# Fitting an antibody to a mixed polar and apolar site on a Microviridae protein

A surface that mixes hydrophobic side chains, charges and exposed backbone poses a chemical problem: a binder must cover the greasy parts without stranding polar groups away from water. Here that surface belongs to a nonstructural protein from unclassified Microviridae, possibly a single domain of it, and the binder is an antibody Fv.

Target sequence: MILQIFSVRDVQAEAFMQPFFAPAIGAALRSLTDAVNDEKHEFSKHSSDYTLYHLGSFDDNTGMVIPEDTPKRIISCLELVMKTTN

Starting antibody: VH: QVQLVQSGAEVKKPGASVKVSCKASGYNFTNSLINWVRQATGQGLEWMGGMYPKHGDAGYAQKFQGRVTMTTNTAISTAYMELSSLRSEDTAVYYCVRRTNDFEGDYLIVVLDPWGQGTLVTVSS VL: QSVLTQPPSASGTPGQRVTISCSGSSSNDDIYDISWYQQLPGTAPKLLIYSTNKRPSGVPDRFSGSKSGTSASLAIGGLQSEDEADYYCAAFLLGGESSWVFGGGTRLTVL

Modelled complex:
């Protein structure tokens, strides 16, 4: 199975955070959206400071990591806010 | 009924600034992004940026970085877009629009609905 | 930067089916999803289709959307005189310098 490798870049830290795997971009967007909309999560505060990047892929059959030539910008966390539950 | 009502038409000289207001009703103003889109005469629609009223975060299209500021007054459910250093090519109808997100499984759904009625800004000497 | 191309005009007679195309540029890896907007003369755009082929409540089922590769289509069946309007496709973008890009619009005339 080919897993995709993502990371969130934090403008304040000027660094990429610990990477994570997802089977596809949709799953990554869903997980990140949950974090953005959790009021206790750092991503919900100043969402414009956090941006999702795609770093590469991982084949769990061969153990091969295939990086992007450079980290590919996907979306700002600001774009992933949703209405809060009332 | 969700509704966005914008301020009236403006006439400006080159180099001036304009601030367009957008009053929201029929939903919790802090729950959704407000986007701004403009439409010049004889041109298509152009996304300018968006902002999140709850926390005041904004993100702008690269073309408008440095000239646009998007703000809110949550007490009166009103969003603002200010565009500075106006040029004649900034003559356009400016729309505010609610941006919402949802998911079906792992599929992100993005929607621009509803739109404000538009605010004509005319830049002429 | 991604560009969406639409024909500048389209026409049909009442009852006819009309299709409006929306084609992506050669570099379209950043297009996530397509939506369609109707703009009646002198009014703001109104959402017709989101997520490529879904209709919001209140939009008649004679409006439908589809996609093939980087191209999308809006189809209007049972054409009516009130369908005379401008139609815009829009793409939500991942990785672009803008979150949205709009097509140039198609002026539909009902003969």
């Amino acid at each position: 199975m080919i897993l995709q490798i993502f990371s969130v870049r934090d403008v304040q830290a000027e660094a990429f955070m610990q990477p994570f795997f997802a089977p596809a971009i949709g799953a990554a967007l869903r997980s990140l959206t949950d974090a953005v909309n959790d009021e206790k999560h750092e991503f919900s505060k100043h969402s414009s400071d956090y941006t999702l990047y795609h770093l590469g892929s991982f084949d769990d059959n061969t153990g091969m990591v295939i990086p992007e030539d450079t980290p590919k910008r996907i979306i700002s966390c600001l774009e992933l806010v949703m209405k809060t539950t009332n | 009924q969700v509704q966005l009502v914008q301020s009236g038409a403006e006439v400006k000289k080159p180099g001036a600034s304009v601030k367009v207001s957008c009053k929201a009703s029929g939903y919790n103003f802090t729950n959704s992004l407000i986007n701004w889109v403009r439409q010049a005469t004889g041109q298509g629609l152009e996304w300018m940026g968006g902002m999140y009223p709850k926390h005041g975060d904004a993100g702008y299209a690269q073309k408008f970085q440095g000239r646009v500021t998007m703000t809110t007054n949550t007490a009166i459910s009103t969003a603002y877009m200010e565009l500075s250093s106006l040029r004649s090519e900034d003559t356009a109808v400016y729309y505010c629009v609610r941006r919402t997100n949802d998911f079906e499984g792992d599929y992100l759904i993005v929607v621009l609905d509803p739109w404000g009625q538009g605010t004509l800004v005319t830049v002429s000497s | 930067q991604s560009v969406l191309t639409q024909p500048p005009s389209a026409s049909g007679t009442p009852g006819q089916r009309v299709t409006i195309s929306c084609s992506g540029s050669s570099s379209n890896d950043d297009i996530y999803d397509i939506s369609w907007y109707q703009q009646l003369p002198g009014t703001a755009p109104k959402l017709l289709i989101y997520s490529t082929n879904k209709r919001p409540s209140g939009v008649p089922d004679r409006f439908s959307g589809s996609k093939s590769g980087t191209s999308a289509s809006l189809a209007i069946g049972g054409l009516q005189s009130e369908d005379e309007a401008d139609y815009y496709c829009a793409a939500f973008l991942l990785g672009g310098e803008s979150s949205w890009v709009f097509g140039g619009g198609t002026r539909l005339t009902v003969l």

Numbering runs sequentially along each chain, without an antibody numbering scheme. Every structure and binding outcome here is a prediction from a modeled interface, not a measurement.

At the start, the heavy chain meets target residues L78 to K83, the helical stretch from G26 to T33, and the region from E39 to S48. The light chain lies mainly along the target strand holding I74 and I75. Each round alters the best design so far, called the template.

## 1. Heavy-chain D106N

Heavy-chain D106, in CDR-H3, rests against target G26 and A27. D106N, which removes its charge, has no appreciable effect on predicted binding.

Asparagine keeps the same contacts, suggesting that this packing does not need a charge. Light-chain D30 also gains a salt bridge to target K72, but the template stays as it is.

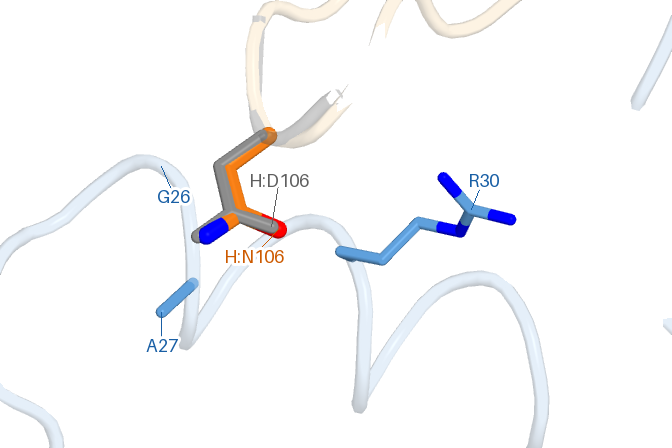
Heavy-chain D106N, with the old side chain gray, the new one orange, and target G26, A27 and R30 blue. The close-ups each come from a single predicted structure, whose polar contacts are dashed; some don't hold up in repeat predictions, and the text doesn't count them.

## 2. Heavy-chain D102L

Heavy-chain D102, also in CDR-H3, only grazes target M82. Once D102L is in place, the antibody is predicted to bind more loosely.

Leucine likewise just brushes M82, so the contacts do not explain the loss. One possibility is that a hydrophobic group sits poorly where it finds so little to cover.

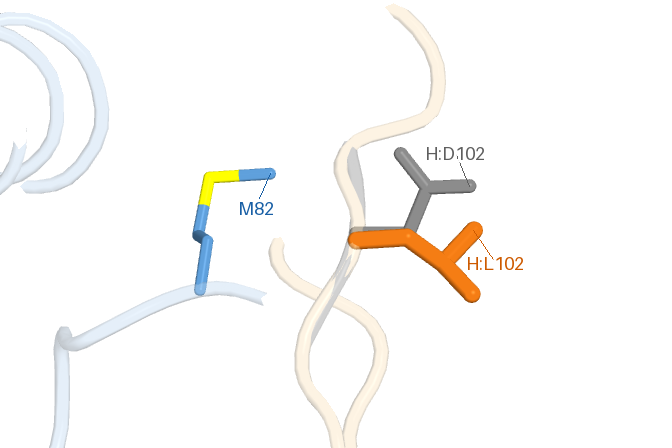
Heavy-chain D102L beside target M82.

## 3. Heavy-chain G50S with light-chain G95T

Heavy-chain G50, in CDR-H2, scarcely reaches target L78, while light-chain G95, in CDR-L3, hydrogen-bonds backbone to backbone with target I74. Comparing G50S/G95T with the template, the predicted advantage goes to the template.

Serine gains a hydrogen bond to target E79, and threonine preserves the backbone pairing. However, heavy-chain R98 now lies near target K83, and repulsion between these positive charges may offset the gain.

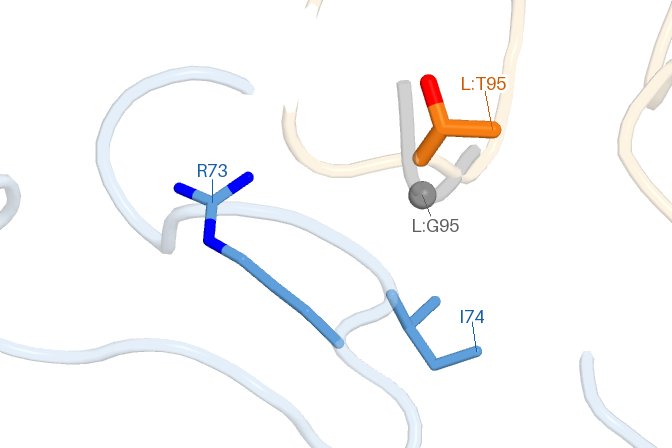
Light-chain G95T beside target R73 and I74.

## 4. Heavy-chain H55Y with light-chain G95Y

Heavy-chain H55, in CDR-H2, hydrogen-bonds to the backbone of target S44, and light-chain G95 pairs with target I74. By the model's reckoning, H55Y/G95Y is about as good a binder as the template.

Heavy-chain Y55 trades its hydrogen bond for packing against target S44 and K45. Light-chain Y95 keeps the pairing and covers target K72 and I74. The added contact brings no clear benefit, and the pair is set aside.

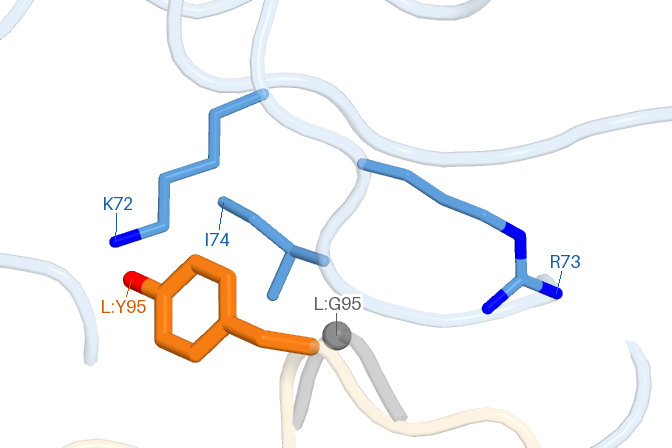
Light-chain G95Y beside target K72, R73 and I74.

## 5. Heavy-chain L33F with light-chain D29Q/G96E

Heavy-chain L33, in CDR-H1, nestles against target L78, E79 and V81. Light-chain D29 (CDR-L1) and G96 (CDR-L3) skim target K72 and R73, respectively. Following L33F/D29Q/G96E, the antibody is expected to bind more weakly.

Phenylalanine keeps leucine's partners, glutamine has no stable contact, and glutamate lies against R73. Meanwhile, CDR-H2 loses its links to target E39, S44 and H46. The larger ring may displace that loop, although no change is isolated here.

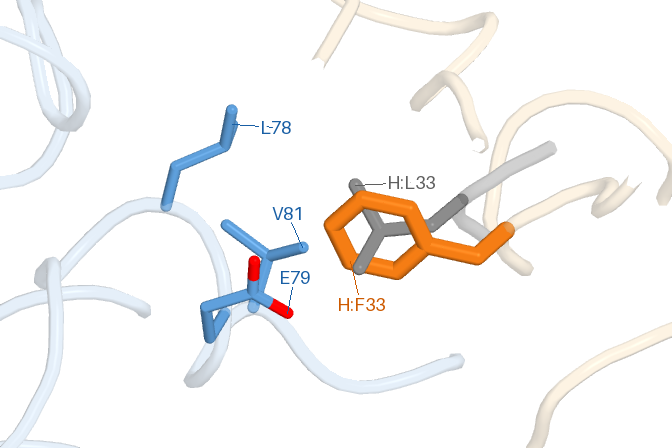
Heavy-chain L33F beside target L78, E79 and V81.

## 6. Heavy-chain L33T with light-chain G95N

These changes put polar residues at heavy-chain L33, against target L78, E79 and V81, and at light-chain G95, opposite target I74. With L33T/G95N, computed binding deteriorates versus the template.

Asparagine retains the backbone bond and adds contact with target R73, but threonine hardly reaches L78 and V81. Lost hydrophobic packing is the likelier cause.

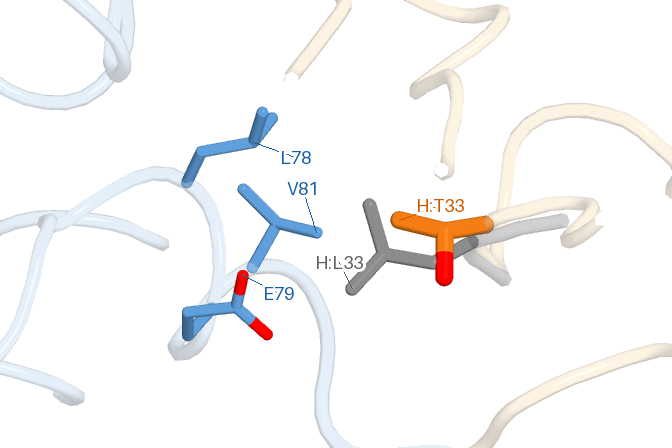
Heavy-chain L33T beside target L78, E79 and V81.

## 7. Heavy-chain D57F/D102I/D106H

Heavy-chain D57, in CDR-H2, touches target H46 and hydrogen-bonds to the backbone of S47 and S48. Heavy-chain D102 grazes target M82, and D106 meets target G26 and A27. D57F/D102I/D106H greatly weakens predicted binding.

The model cannot place this variant reliably, so its contacts are unknown. Phenylalanine cannot make aspartate's side-chain hydrogen bonds, which makes D57F a suspect, but all three changes may contribute.

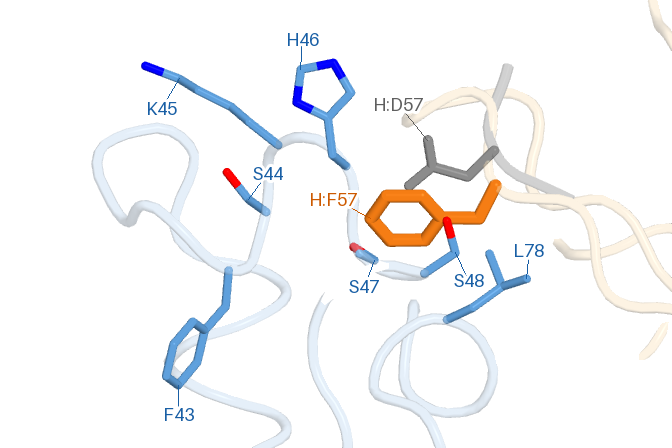
Heavy-chain D57F laid onto the template's pose, with target F43 to S48 and L78.

## 8. Heavy-chain N31S/F103G

Heavy-chain N31, in CDR-H1, touches target K83 and pairs with its backbone. Heavy-chain F103, in CDR-H3, lies across target L29, R30 and T33. With N31S/F103G installed, the antibody is predicted to bind far more loosely.

No dependable arrangement of the complex emerges. Serine can in principle keep a backbone bond, whereas glycine cannot replace a ring spanning a helix face, so F103G is the more plausible cause.

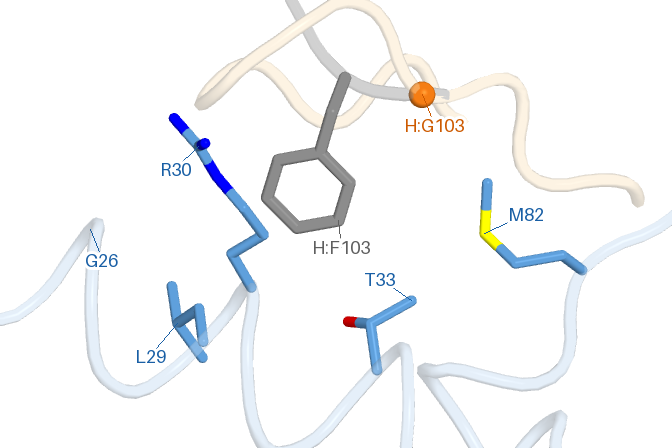
Heavy-chain F103G with target L29, R30, T33 and M82.

## 9. Heavy-chain D57Y/L108M

Heavy-chain D57 engages target H46 to S48, and heavy-chain L108, in CDR-H3, leans on target L29. Between D57Y/L108M and the template, predicted binding favors the template.

Methionine still meets L29. Tyrosine hydrogen-bonds to target H46 and the K45 backbone and touches H46, S48 and L78, but gives up aspartate's bonds. Heavy-chain L33 also loses target L78, and H55 its bond to target S44. The bulky ring may disrupt more than it adds.

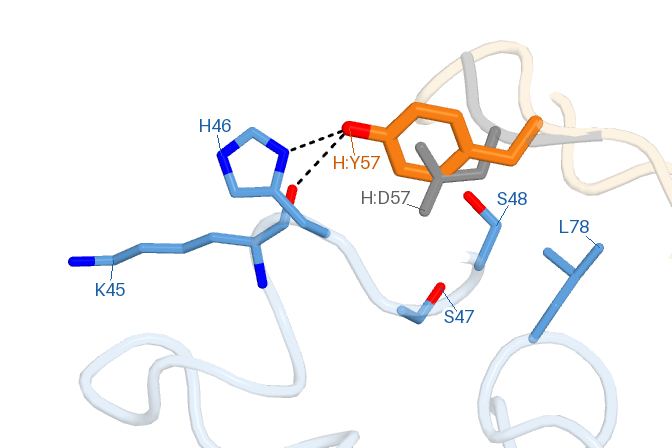
Heavy-chain D57Y beside target K45 to S48 and L78.

## 10. Heavy-chain L33Q/D106I

Heavy-chain L33 covers target L78, E79 and V81, while D106 sits against target G26 and A27. The model rates L33Q/D106I a much weaker binder than the template.

Isoleucine keeps aspartate's contacts. Glutamine hydrogen-bonds to the L78 backbone but loses leucine's packing, probably a poor exchange on a hydrophobic patch. A cost from D106I cannot be excluded.

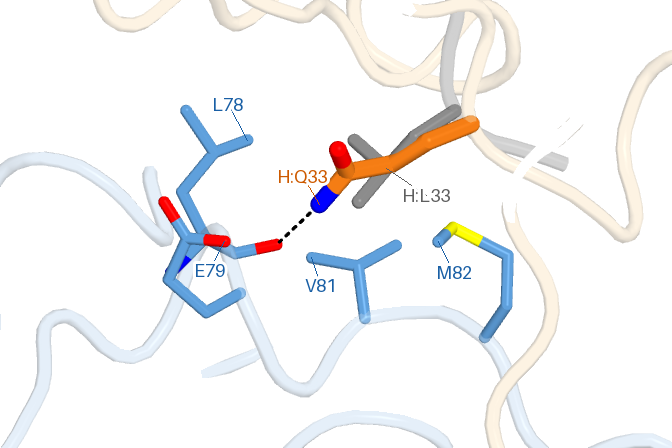
Heavy-chain L33Q beside target L78, E79, V81 and M82.

## 11. Light-chain G95Y

Light-chain G95, the backbone partner of target I74, now changes alone. Following G95Y, the antibody is expected to bind about as strongly as before.

Tyrosine again keeps the pairing and lies over target K72 and I74. There seems to be room for a ring, with little reward for it in this template, which is retained.

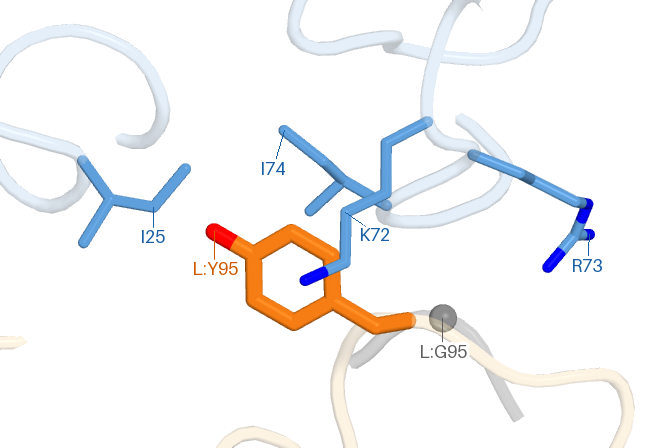
Light-chain G95Y with target I25, K72, R73 and I74.

## 12. Heavy-chain Y52D/R99T with light-chain F92W

Heavy-chain Y52 (CDR-H2) touches target V81, and heavy-chain R99 (CDR-H3) holds target E79 through a salt bridge and a bond to its backbone. Light-chain F92 (CDR-L3) rests on target I75. With Y52D/R99T/F92W, computed binding deteriorates sharply.

The modeled complex is too uncertain to interpret. Depriving E79 of its positive partner is a reasonable explanation, but the other changes could also matter.

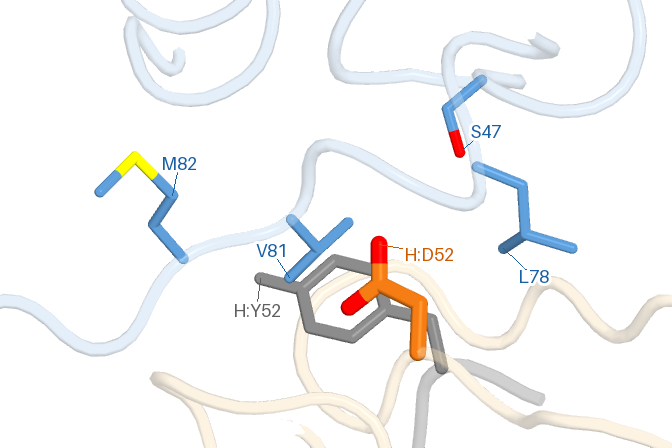
Heavy-chain Y52D with target S47, L78, V81 and M82.

## 13. Light-chain S99P

Light-chain S99, in CDR-L3, hydrogen-bonds to target E79. S99P improves predicted binding, and the variant becomes the template.

Proline simply packs against E79. Elsewhere, heavy-chain D57 gains a bond to target S47 and loses one to the S48 backbone, and heavy-chain L33 slips off E79. Proline may stiffen the loop in a useful shape, while heavy-chain R99 still satisfies the glutamate's charge.

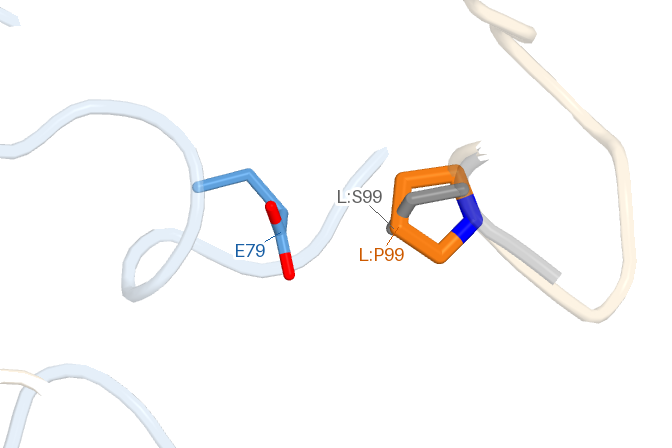
Light-chain S99P beside target E79.

## 14. Heavy-chain D106E with light-chain Y32W

Heavy-chain D106 contacts target G26 and A27, while light-chain Y32, in CDR-L1, only brushes target L29 in this template. Once D106E/Y32W is introduced, the antibody is predicted to bind much as before.

Glutamate keeps the same partners, and tryptophan reaches L29 more fully. Both changes preserve the general chemistry of their positions, which may explain the tie. Neither is carried forward.

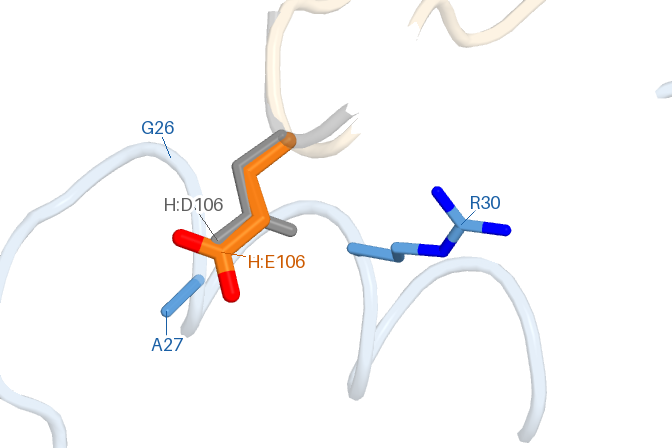
Heavy-chain D106E beside target G26, A27 and R30.

## 15. Heavy-chain H55Y/N101G

Heavy-chain H55 touches target S44 and bonds to its backbone. Heavy-chain N101, in CDR-H3, bonds to the backbone of target E79 and V81. Comparing H55Y/N101G with the template, the predicted advantage goes to the variant, which replaces it.

Tyrosine lies against target S44 and K45, while glycine merely skims target M82 and K83. Heavy-chain R99 now bonds to the V81 backbone, L108 reaches M82, and L33 regains E79. Removing the asparagine side chain may let these neighbors settle closer. The tie involving H55Y in round 4 hints at a role for N101G, but does not isolate it.

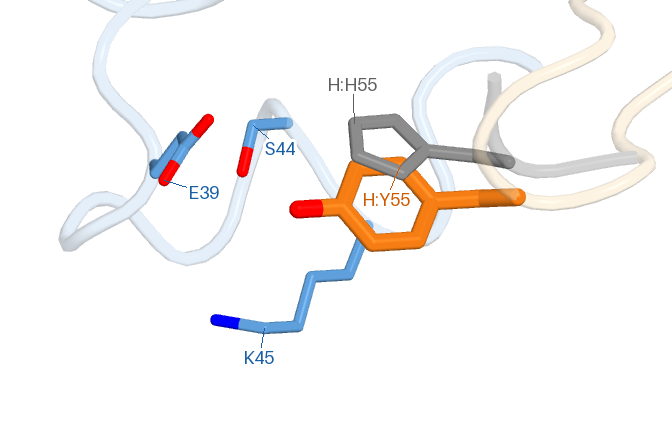
Heavy-chain H55Y beside target E39, S44 and K45.

## 16. Heavy-chain Y52N with light-chain G95Y/G96S

Heavy-chain Y52 rests on target V81. Light-chain G95 and G96 use their backbones to hydrogen-bond with target I74 and R73, respectively. By the model's reckoning, Y52N/G95Y/G96S is a stronger binder, and all three changes enter the template.

Each of those contacts survives, and light-chain Y95 covers target I25 as well as K72 and I74. Because G95Y alone is neutral in round 11, its companions or the updated template may help seat the ring against I25. The individual contributions remain unresolved.

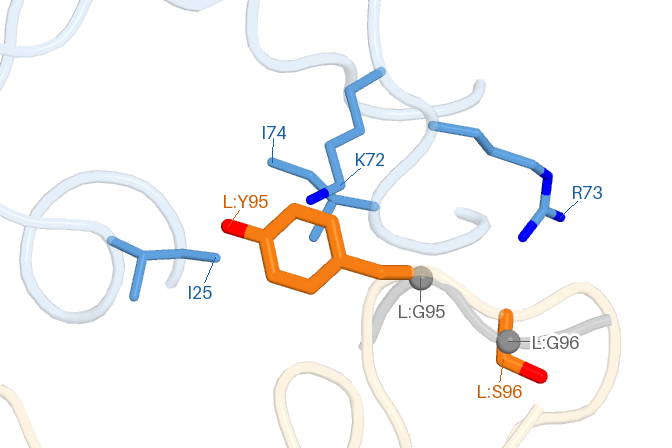
Light-chain G95Y/G96S with target I25, K72, R73 and I74.

## 17. Heavy-chain G59Y/G105S with light-chain Y95K

Heavy-chain G59 (CDR-H2) grazes target L78, and the backbone of heavy-chain G105 (CDR-H3) bonds to target R30. Light-chain Y95 covers target I25, K72 and I74. Following G59Y/G105S/Y95K, the antibody is expected to bind more weakly.

The new tyrosine hydrogen-bonds to target R73, and serine keeps the R30 bond. Lysine holds on to I74 but loses I25 and K72, and heavy-chain D102 loses contact with target T84. Reduced packing and a positive charge near target K72 and R73 are plausible costs.

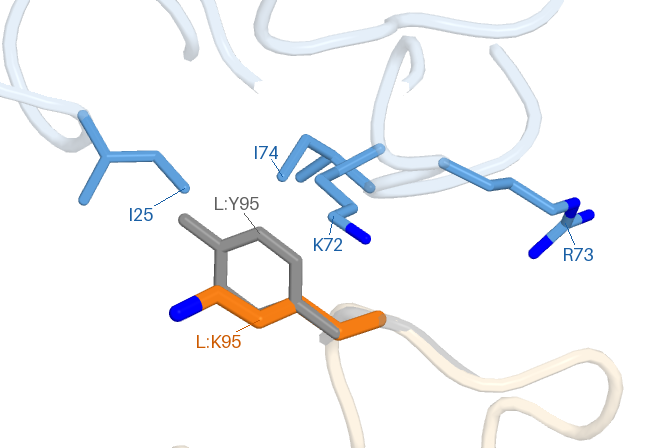
Light-chain Y95K with target I25, K72, R73 and I74.

## What this target wants from a binder

The best design comes from round 16 and carries heavy-chain Y52N/H55Y/N101G with light-chain G95Y/G96S/S99P. It is predicted to bind far better than the starting antibody, and its interface is modeled with confidence.

Final antibody: VH: QVQLVQSGAEVKKPGASVKVSCKASGYNFTNSLINWVRQATGQGLEWMGGMNPKYGDAGYAQKFQGRVTMTTNTAISTAYMELSSLRSEDTAVYYCVRRTGDFEGDYLIVVLDPWGQGTLVTVSS VL: QSVLTQPPSASGTPGQRVTISCSGSSSNDDIYDISWYQQLPGTAPKLLIYSTNKRPSGVPDRFSGSKSGTSASLAIGGLQSEDEADYYCAAFLLYSESPWVFGGGTRLTVL

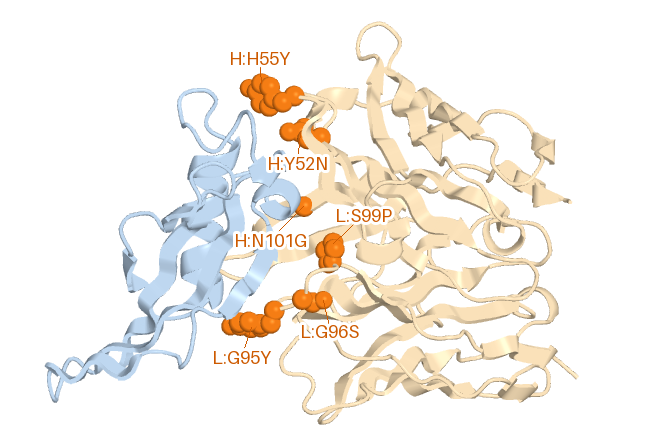
The final complex, with the target pale blue, the antibody pale orange, and side chains that differ from the start as orange spheres.

The predictions favor a medium-sized hydrophobic residue, heavy-chain L33, against target L78 and V81, and a positive partner, heavy-chain R99, for target E79. Light-chain position 99, beside that glutamate, does better with proline than serine. Favored designs also keep the ring of heavy-chain F103 on the target helix and the compact carboxylate of heavy-chain D57 at target S47 and S48. Aspartate outperforms leucine at heavy-chain position 102, and in the final model it hydrogen-bonds to target T85.

Along the target strand, the favored arrangement combines hydrophobic light-chain F92 and L94 with backbone pairing to I74, and a tyrosine at light-chain position 95 that reaches target I25. Heavy-chain position 106 appears more forgiving, accepting asparagine or glutamate.

The predictions argue against variants that make heavy-chain L33 polar or bulkier, replace heavy-chain D57 with an aromatic residue, or strip away heavy-chain R99 or F103, although these lessons all come from combined changes. An added hydrogen bond is no assurance of better predicted binding when existing packing is lost along the way.